Engineer: The target is a pectinesterase inhibitor domain-containing protein from fabids.

Target sequence: MSSSPWLNILLLPILVASLFTNPMSDNEIQEKINYVCRQMEEFGFCNQTFNENLKSTTTDYVGLTQITIEQAITNSTNTHAFVQQLLESATSEPLRNALIECKNAYSTVVQSFHEAMKYFEQKEYSSMVKSEMVAPRAQSDCSSRFSISPYRKNPLADRNREMRIIIAMAIVTGHQLDVYTNQNMISFYLSFS

Starting minibinder: MDFKNMSDEEVDKLLEEADDAWDDFQKKNDDDDDDDDDDEDEKRKAKELMLAAAIAWARSPRR

Computed backbone of the complex, before any changes:
């Protein structure tokens, strides 16, 4: 039996306020995710990749950029290993040549994102994006080997598509971090002039 | 330029131009001890070209 309606009235506003304070941060990060993912070949894959890897501390383009570089390293390393595994059983000369080209391409992608991670850790975001820009041509070198009609099924099709999306996510997100950082420096400077 | 309608060759050229612009920017900064507005414009242009190239490449129907 409730003995005091005023006590219940006071508790309801506190509970409602608590529910509203946390979602605002999530909405801001999702807006940034949406901006990046609208530019991707597949919005859904991009959005899922970000959201599955969000941490409670991921509130800005710094955290989103870290996700993209880590995902790029993971996916390129796994695909490099997969190509090496395919080479162990491939006997067709044209297939072996395509797989060798892809192995070399994915080694280049792996290296480019390790260099990007180094620059990211130093907060050298322009150099970070420059390192990432090595990957599009390398990925295209692999993908173009399987556009020739002799191959009935491309064994790397899904992996190449996902790698392409992750590379683009990293470059667009990293550019936003770079621009955002420079805009904050300009605003800070103008505030003191 | 409309990124949706670029051919593979146009995208490859844009990627090469972006790489060249960035290399020119880094080379100039290493050699110059003079900080001026022209350097900041070249830096900005190289970064915008890199973004345009990445978006064009990402939207290309490449395999």
């Amino acid at each position: 039996m409730s003995s005091s309606p005023w006590l219940n009235i006071l508790l309801l506003p506190i509970l409602v306020a608590s529910l509203f304070t946390n979602p605002m941060s999530d909405n801001e990060i999702q807006e940034k995710i949406n901006y990046v993912c609208r530019q991707m070949e597949e919005f859904g894959f991009c959005n899922q990749t970000f959201n599955e890897n969000l941490k409670s501390t991921t509130t800005d383009y710094v955290g989103l950029t870290q996700i993209t570089i880590e995902q790029a390293i993971t996916n390129s390393t796994n695909t490099h290993a997969f190509v090496q595994q395919l080479l162990e059983s491939a006997t067709s000369e044209p297939l072996r040549n395509a797989l060798i080209e892809c192995k070399n391409a994915y080694s280049t992608v792996v290296q480019s994102f390790h260099e990007a991670m180094k620059y990211f850790e130093q907060k050298e975001y322009s150099s970070m994006v420059k390192s990432e820009m090595v990957a599009p041509r390398a990925q295209s070198d692999c993908s173009s080997r399987f556009s020739i009609s002799p191959y009935r099924k491309n064994p790397l099709a899904d992996r190449n598509r996902e790698m392409r999306i992750i590379i683009a996510m990293a470059i667009v997100t990293g550019h936003q971090l770079d621009v955002y950082t420079n805009q904050n420096m300009i605003s800070f400077y103008l505030s003191f002039s | 330029m409309d990124f949706k309608n670029m051919s593979d060759e146009e995208v490859d050229k844009l990627l090469e131009e972006a790489d060249d612009a960035w290399d020119d920017f880094q080379k100039k900064n290493d050699d110059d001890d003079d900080d001026d507005d022209d350097d900041e414009d070249e830096k900005r242009k190289a970064k915008e070209l890199m973004l345009a190239a990445a978006i064009a490449w990402a939207r290309s129907p490449r395999r």

Analyst: All structures and outcomes here are model predictions, untested by experiment.

Engineer: The first round changes binder Glu40, which has no steady target contact, to Ala. Does that leave predicted binding intact?

Analyst: Yes, essentially untouched. Ala40 makes no steady contact either. The starting design remains the template, the best so far.

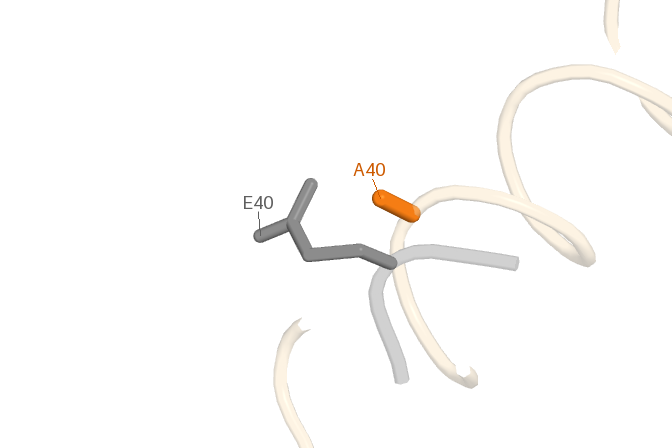
Glu40 to Ala, with the old side chain gray, the new one orange and no target residue (blue in other close-ups) near enough to draw. These views use one predicted model apiece and draw its polar contacts as dashes; the text goes by what most predictions agree on, which may be fewer bonds.

Engineer: Binder Lys47 hydrogen-bonds to target Ser126 and salt-bridges to Asp178, while binder Ile55 packs against target Val172. Are Lys47 to Asn and Ile55 to Gln tolerated together?

Analyst: No, predicted affinity is lost, and the binder has no reliable placement. Polar Gln may suit the greasy valine poorly, but neither mutation is isolated.

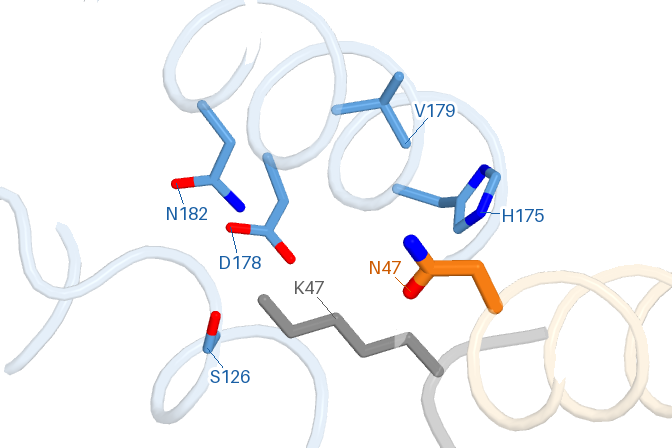
Lys47 to Asn near target Ser126, His175 and Asp178.

Engineer: Is Asp19 to Asn with Arg59 to Glu a predicted improvement? Asp19 salt-bridges to target Lys130, and Arg59 grazes target Arg38 and Gln39.

Analyst: No, a large step backward, with no dependable pose. Removing the charge that pairs with Lys130 is a plausible cause, though the reversal at 59 could contribute.

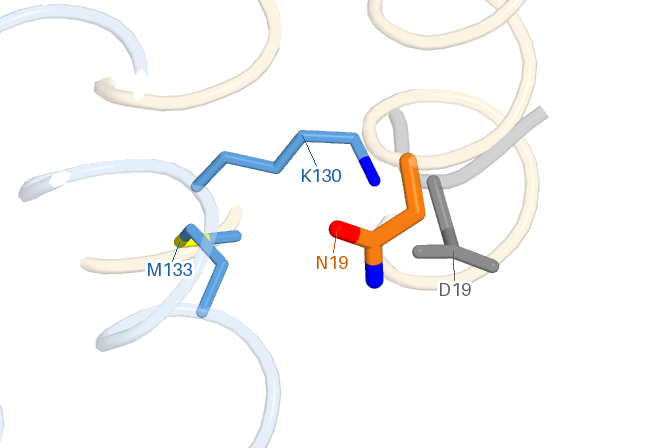
Asp19 to Asn near target Lys130 and Met133.

Engineer: Next come Met50 to Lys, Ala53 to Thr, Arg62 to Thr and Arg63 to Gln. On the target, Met50 rests against Val129, Lys130 and Met133, Ala53 brushes Met133, Arg62 hydrogen-bonds to Ser140, and Arg63 grazes Arg164. Does binding hold?

Analyst: No, predicted binding is impaired and the pose is uncertain. Lys50 would bring a positive charge to a largely hydrophobic patch beside target Lys130, which makes it one suspect.

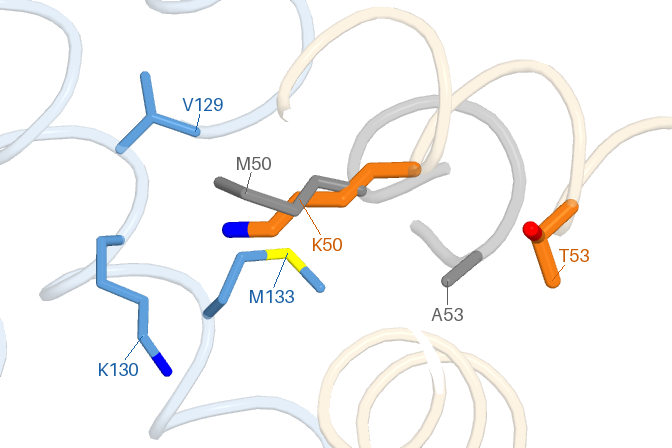
Met50 to Lys and Ala53 to Thr, laid onto the earlier pose, near target Val129, Lys130 and Met133.

Engineer: Are Leu15 to Tyr, Gln26 to His, Leu51 to Ile and Ala58 to Gly tolerated? Leu15 packs against target Pro136, and Leu51 against Val172 and His175. Gln26 skims target Ser127, and Ala58 skims Glu41 and Ala168.

Analyst: No, predicted affinity drops sharply, and no convincing pose emerges. Tyr might crowd the interface, or Gly loosen the second helix, but their effects cannot be separated.

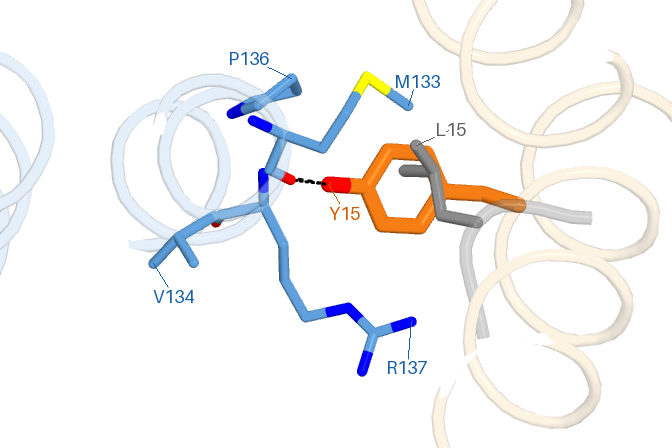
Leu15 to Tyr near target Met133, Pro136 and Arg137.

Engineer: Does Gln26 to Glu alone, at that light contact with target Ser127, beat the template?

Analyst: No, they are predicted to be roughly equal, so the template stays. Glu26 gains a salt bridge to target Lys130, perhaps redundant because binder Asp19 and Asp23 already pair with it.

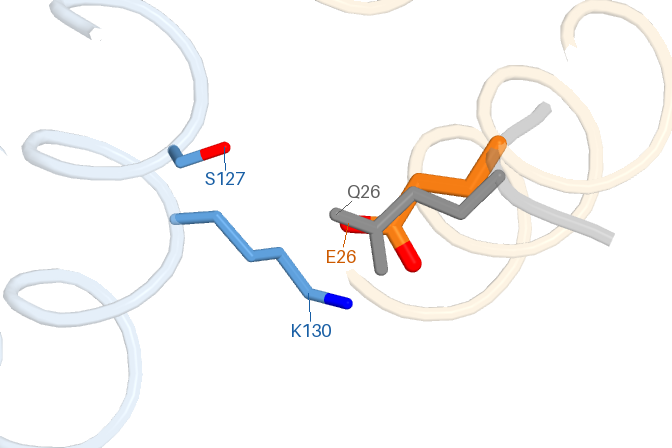
Gln26 to Glu near target Ser127 and Lys130.

Engineer: Binder Ala52, in the second helix, has no steady target contact. Does Ala52 to Thr leave binding intact?

Analyst: Yes, and predicted binding improves, making this the new template. Thr52 has no steady contact either, so the contacts don't explain the gain.

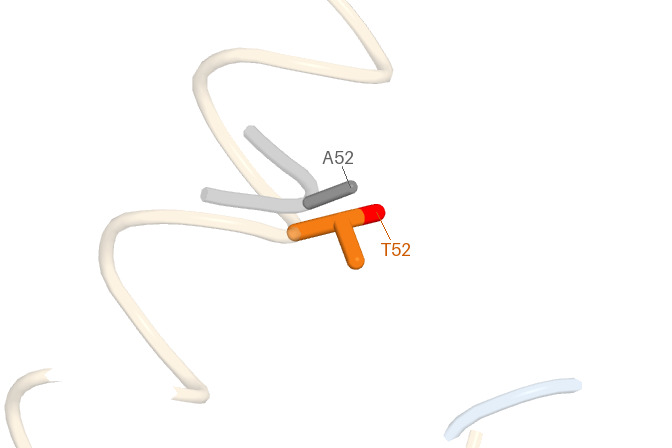
Ala52 to Thr, with no target residue near enough to draw.

Engineer: Binder Arg44 also lacks a lasting contact. Is Arg44 to Met tolerated?

Analyst: Yes, with predicted affinity unchanged. Met44 finds no steady partner, so its hydrophobic side chain apparently adds nothing. Arg44 stays.

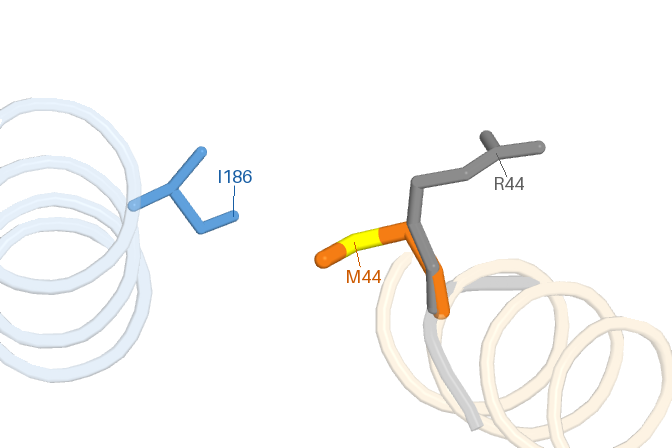
Arg44 to Met near target Ile186.

Engineer: Does Ala58 to Asn with Arg62 to His improve on the template? Ala58 lightly touches target Glu41, Arg164 and Ala168, and Arg62 now has no steady contact.

Analyst: Yes, a predicted improvement, and both carry forward. Asn58 hydrogen-bonds to the target's Glu41 side chain and the backbones of Glu41 and Arg164, and packs against Ala168. His62 makes no steady contact, while binder Arg63 now leans on Arg164. The Asn amide, both a donor and an acceptor, probably helps by bridging a target loop and helix, though it is not tested alone.

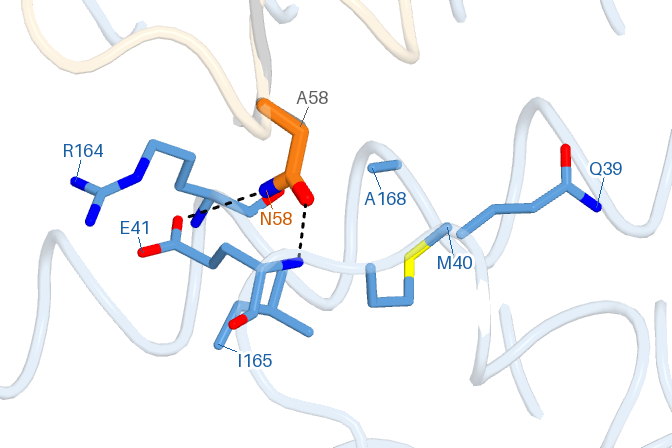
Ala58 to Asn near target Glu41, Arg164 and Ala168.

Engineer: Now Glu16 to Ser, Lys47 to Arg, Ala53 to Val and Ala54 to Lys. On the target, Glu16 grazes Arg137, Lys47 engages Ser126 and Asp178, Ala53 brushes Met133, and Ala54 sits against Ile171. Does binding survive?

Analyst: Predicted binding is badly impaired, without a trustworthy pose. A long, charged Lys may not fit where Ala54 meets hydrophobic Ile171, although the other mutations could share the blame.

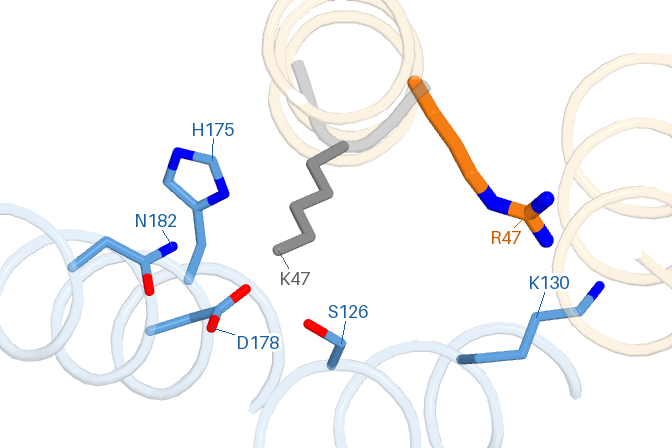
Lys47 to Arg, laid onto the earlier pose, near target Ser126, His175 and Asp178.

Engineer: Are Lys47 to Asn, Glu48 to Leu, Trp57 to Glu and Arg63 to Glu tolerated? Lys47 holds target Ser126 and Asp178, and Glu48 skims His175. Trp57 packs among target Pro136, Gln139, Arg164 and Ile167, hydrogen-bonding to Ser140 and the Pro136 backbone. Arg63 salt-bridges to target Glu41 and lies against like-charged Arg164.

Analyst: No, predicted affinity is lost, and the binder sits differently. Asn47 meets target Arg137, Glu57 meets target Glu41, and Leu48 and Glu63 have no steady partners. Losing the broad Trp ring plausibly removes an anchor, though that change is not isolated.

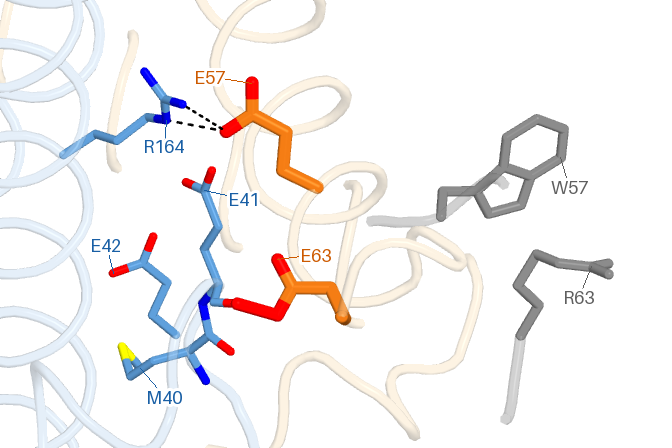
Trp57 to Glu and Arg63 to Glu, with the old binder laid onto the new pose, near target Glu41 and Arg164.

Engineer: Binder Met50 lies against target Lys130 and Met133. Is Met50 to Gln an improvement?

Analyst: No, predicted binding is roughly equal, so Met stays. Gln50 keeps only the Met133 contact, and binder Lys47 stops packing against target Asp178. A neutral side chain of similar length seems sufficient.

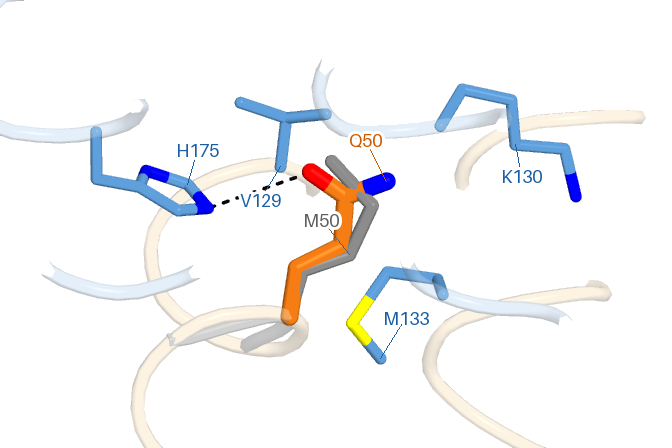
Met50 to Gln near target Val129, Lys130 and Met133.

Engineer: Does Lys47 to Ala leave binding intact, given the lysine's hydrogen bond to target Ser126 and salt bridge to Asp178?

Analyst: Yes, and predicted binding improves, so Ala47 joins the template. It only brushes target His175, but other contacts shift. Binder Lys43 takes over Ser126, Glu48 hydrogen-bonds to His175, and Asp19 gains a salt bridge to target Arg137, while Asp23 loses its bridge to Lys130. A small, helix-favoring residue may let the binder settle better. The earlier losses with Asn or Arg here all involved other mutations.

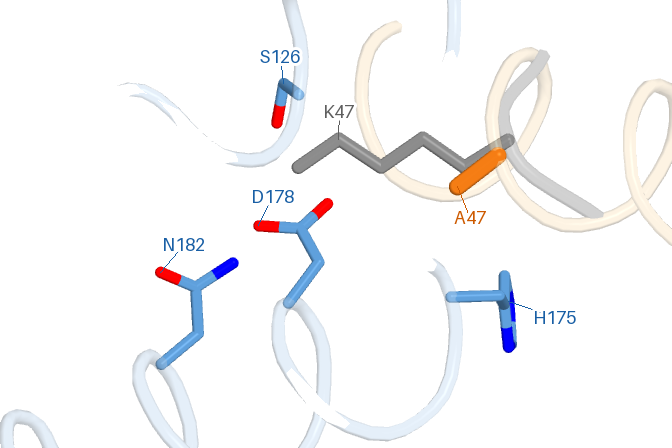
Lys47 to Ala near target Ser126, His175 and Asp178.

Engineer: Are Glu48 to Gln and Leu51 to Lys tolerated? Glu48 has that bond to target His175, and Leu51 packs against Val172 and His175.

Analyst: No, predicted affinity falls steeply and the placement becomes unreliable. Burying a charge against Val172 is a likely cost, but neutralizing position 48 may matter too.

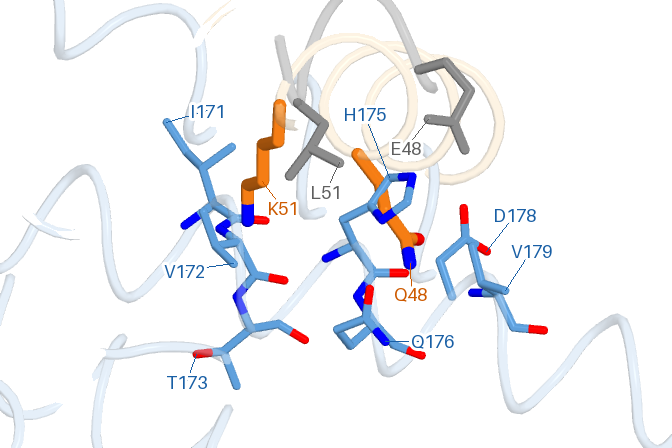
Leu51 to Lys and Glu48 to Gln, laid onto the earlier pose, near target Ile171, Val172 and His175.

Engineer: Do Asp12 to Glu, Glu16 to Gln, Arg44 to Gln and Glu48 to Asp improve on the template? Asp12 has a backbone hydrogen bond with target Arg137, which Glu16 grazes. Arg44 has no steady partner, and Glu48 bonds to target His175.

Analyst: Yes, a predicted improvement, and all are kept. Glu12 salt-bridges to Arg137, Gln16 still grazes it, Gln44 brushes target His175 and Val179, and Asp48 preserves the His175 bond. Binder Leu15 loses its packing with target Pro136. The longer reach of Glu12 may help, but the credit belongs to the set.

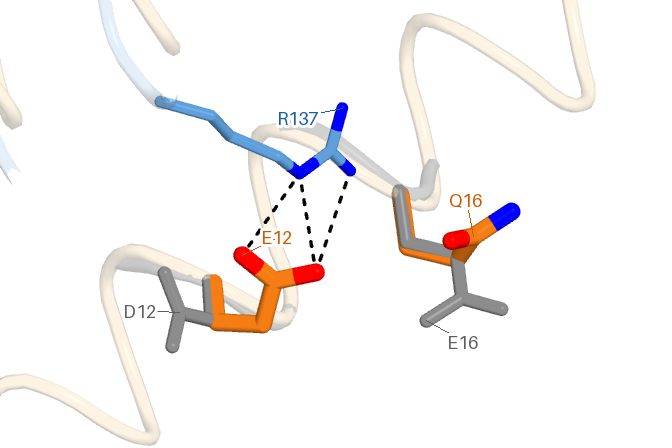
Asp12 to Glu and Glu16 to Gln near target Arg137.

Engineer: Binder Leu51 still packs against target Val172 and His175. Does Leu51 to Ala leave binding intact?

Analyst: Yes, essentially untouched in the prediction, and the template keeps Leu. Ala51 retains only His175, and binder Lys43 loses its bond to target Ser126. Bulk seems dispensable here, suggesting that the loss with Lys51 and Gln48 was not simply from missing leucine packing.

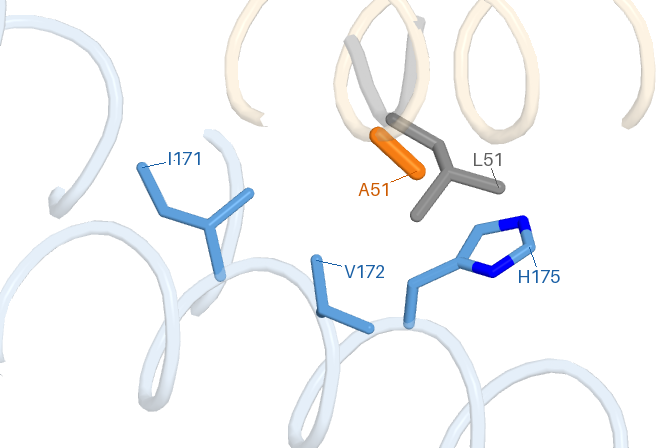
Leu51 to Ala near target Ile171, Val172 and His175.

Engineer: Are Glu12 to Tyr and Arg59 to Lys tolerated? Glu12 pairs with target Arg137, and Arg59 rests on target Met40.

Analyst: No, predicted affinity is lost. Tyr12 packs against target Ser140, Lys59 against Gln39 and Met40, and binder Leu15 regains Pro136. However, neither position 12 nor binder Asp19 now salt-bridges to Arg137, which probably outweighs the added packing, though neither mutation is tested alone.

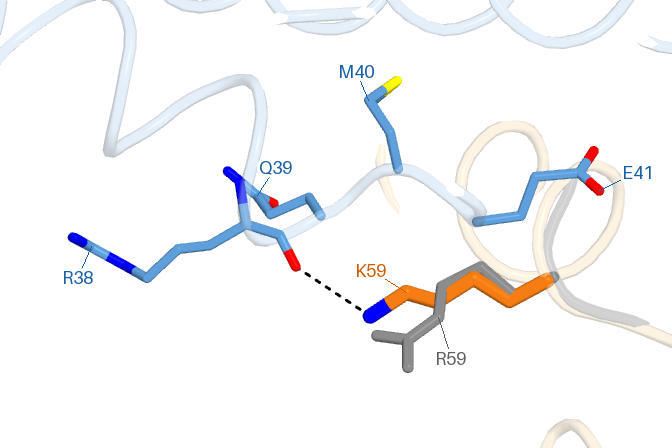
Arg59 to Lys near target Gln39 and Met40.

Engineer: Which design is best overall?

Analyst: The template carrying Glu12, Gln16, Gln44, Ala47, Asp48, Thr52, Asn58 and His62. It is predicted to bind far better than the start, with a confidently modelled interface.

Final sequence: MDFKNMSDEEVEKLLQEADDAWDDFQKKNDDDDDDDDDDEDEKQKAADLMLTAAIAWNRSPHR

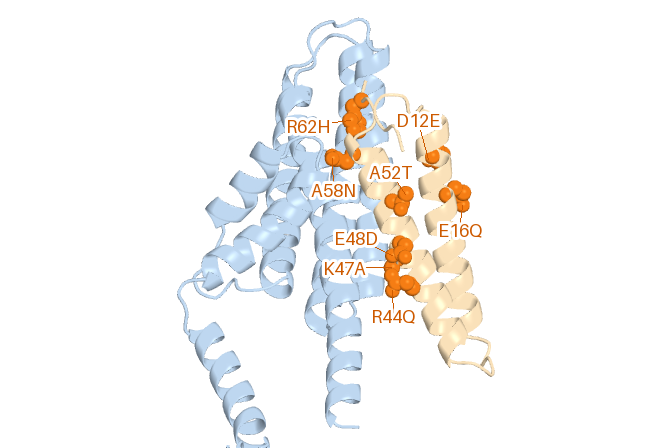
The final complex, with the target pale blue, the binder pale orange and side chains that differ from the start as orange spheres.

Engineer: What does this target want from a binder?

Analyst: The predictions favor a first helix with acids at 12 and 19 facing target Arg137 and Lys130, and Trp22 packed by Ser126 and Lys130.

On the second helix, they favor uncharged residues at 50, 51, 54 and 55 against target Met133, Ile171 and Val172, with Gln tolerated at 50 and Ala at 51. Binder Trp57 supplies a large ring between target Pro136 and Ile167, Asn58 bridges Glu41 and Arg164, and an acid at 48 bonds to His175. Ala is preferred to Lys at 47, and Thr to Ala at 52.

They disfavor Lys at 50, 51 or 54, replacing Trp57, and removing the acids at 12 or 19, although these warnings all come from combined mutations.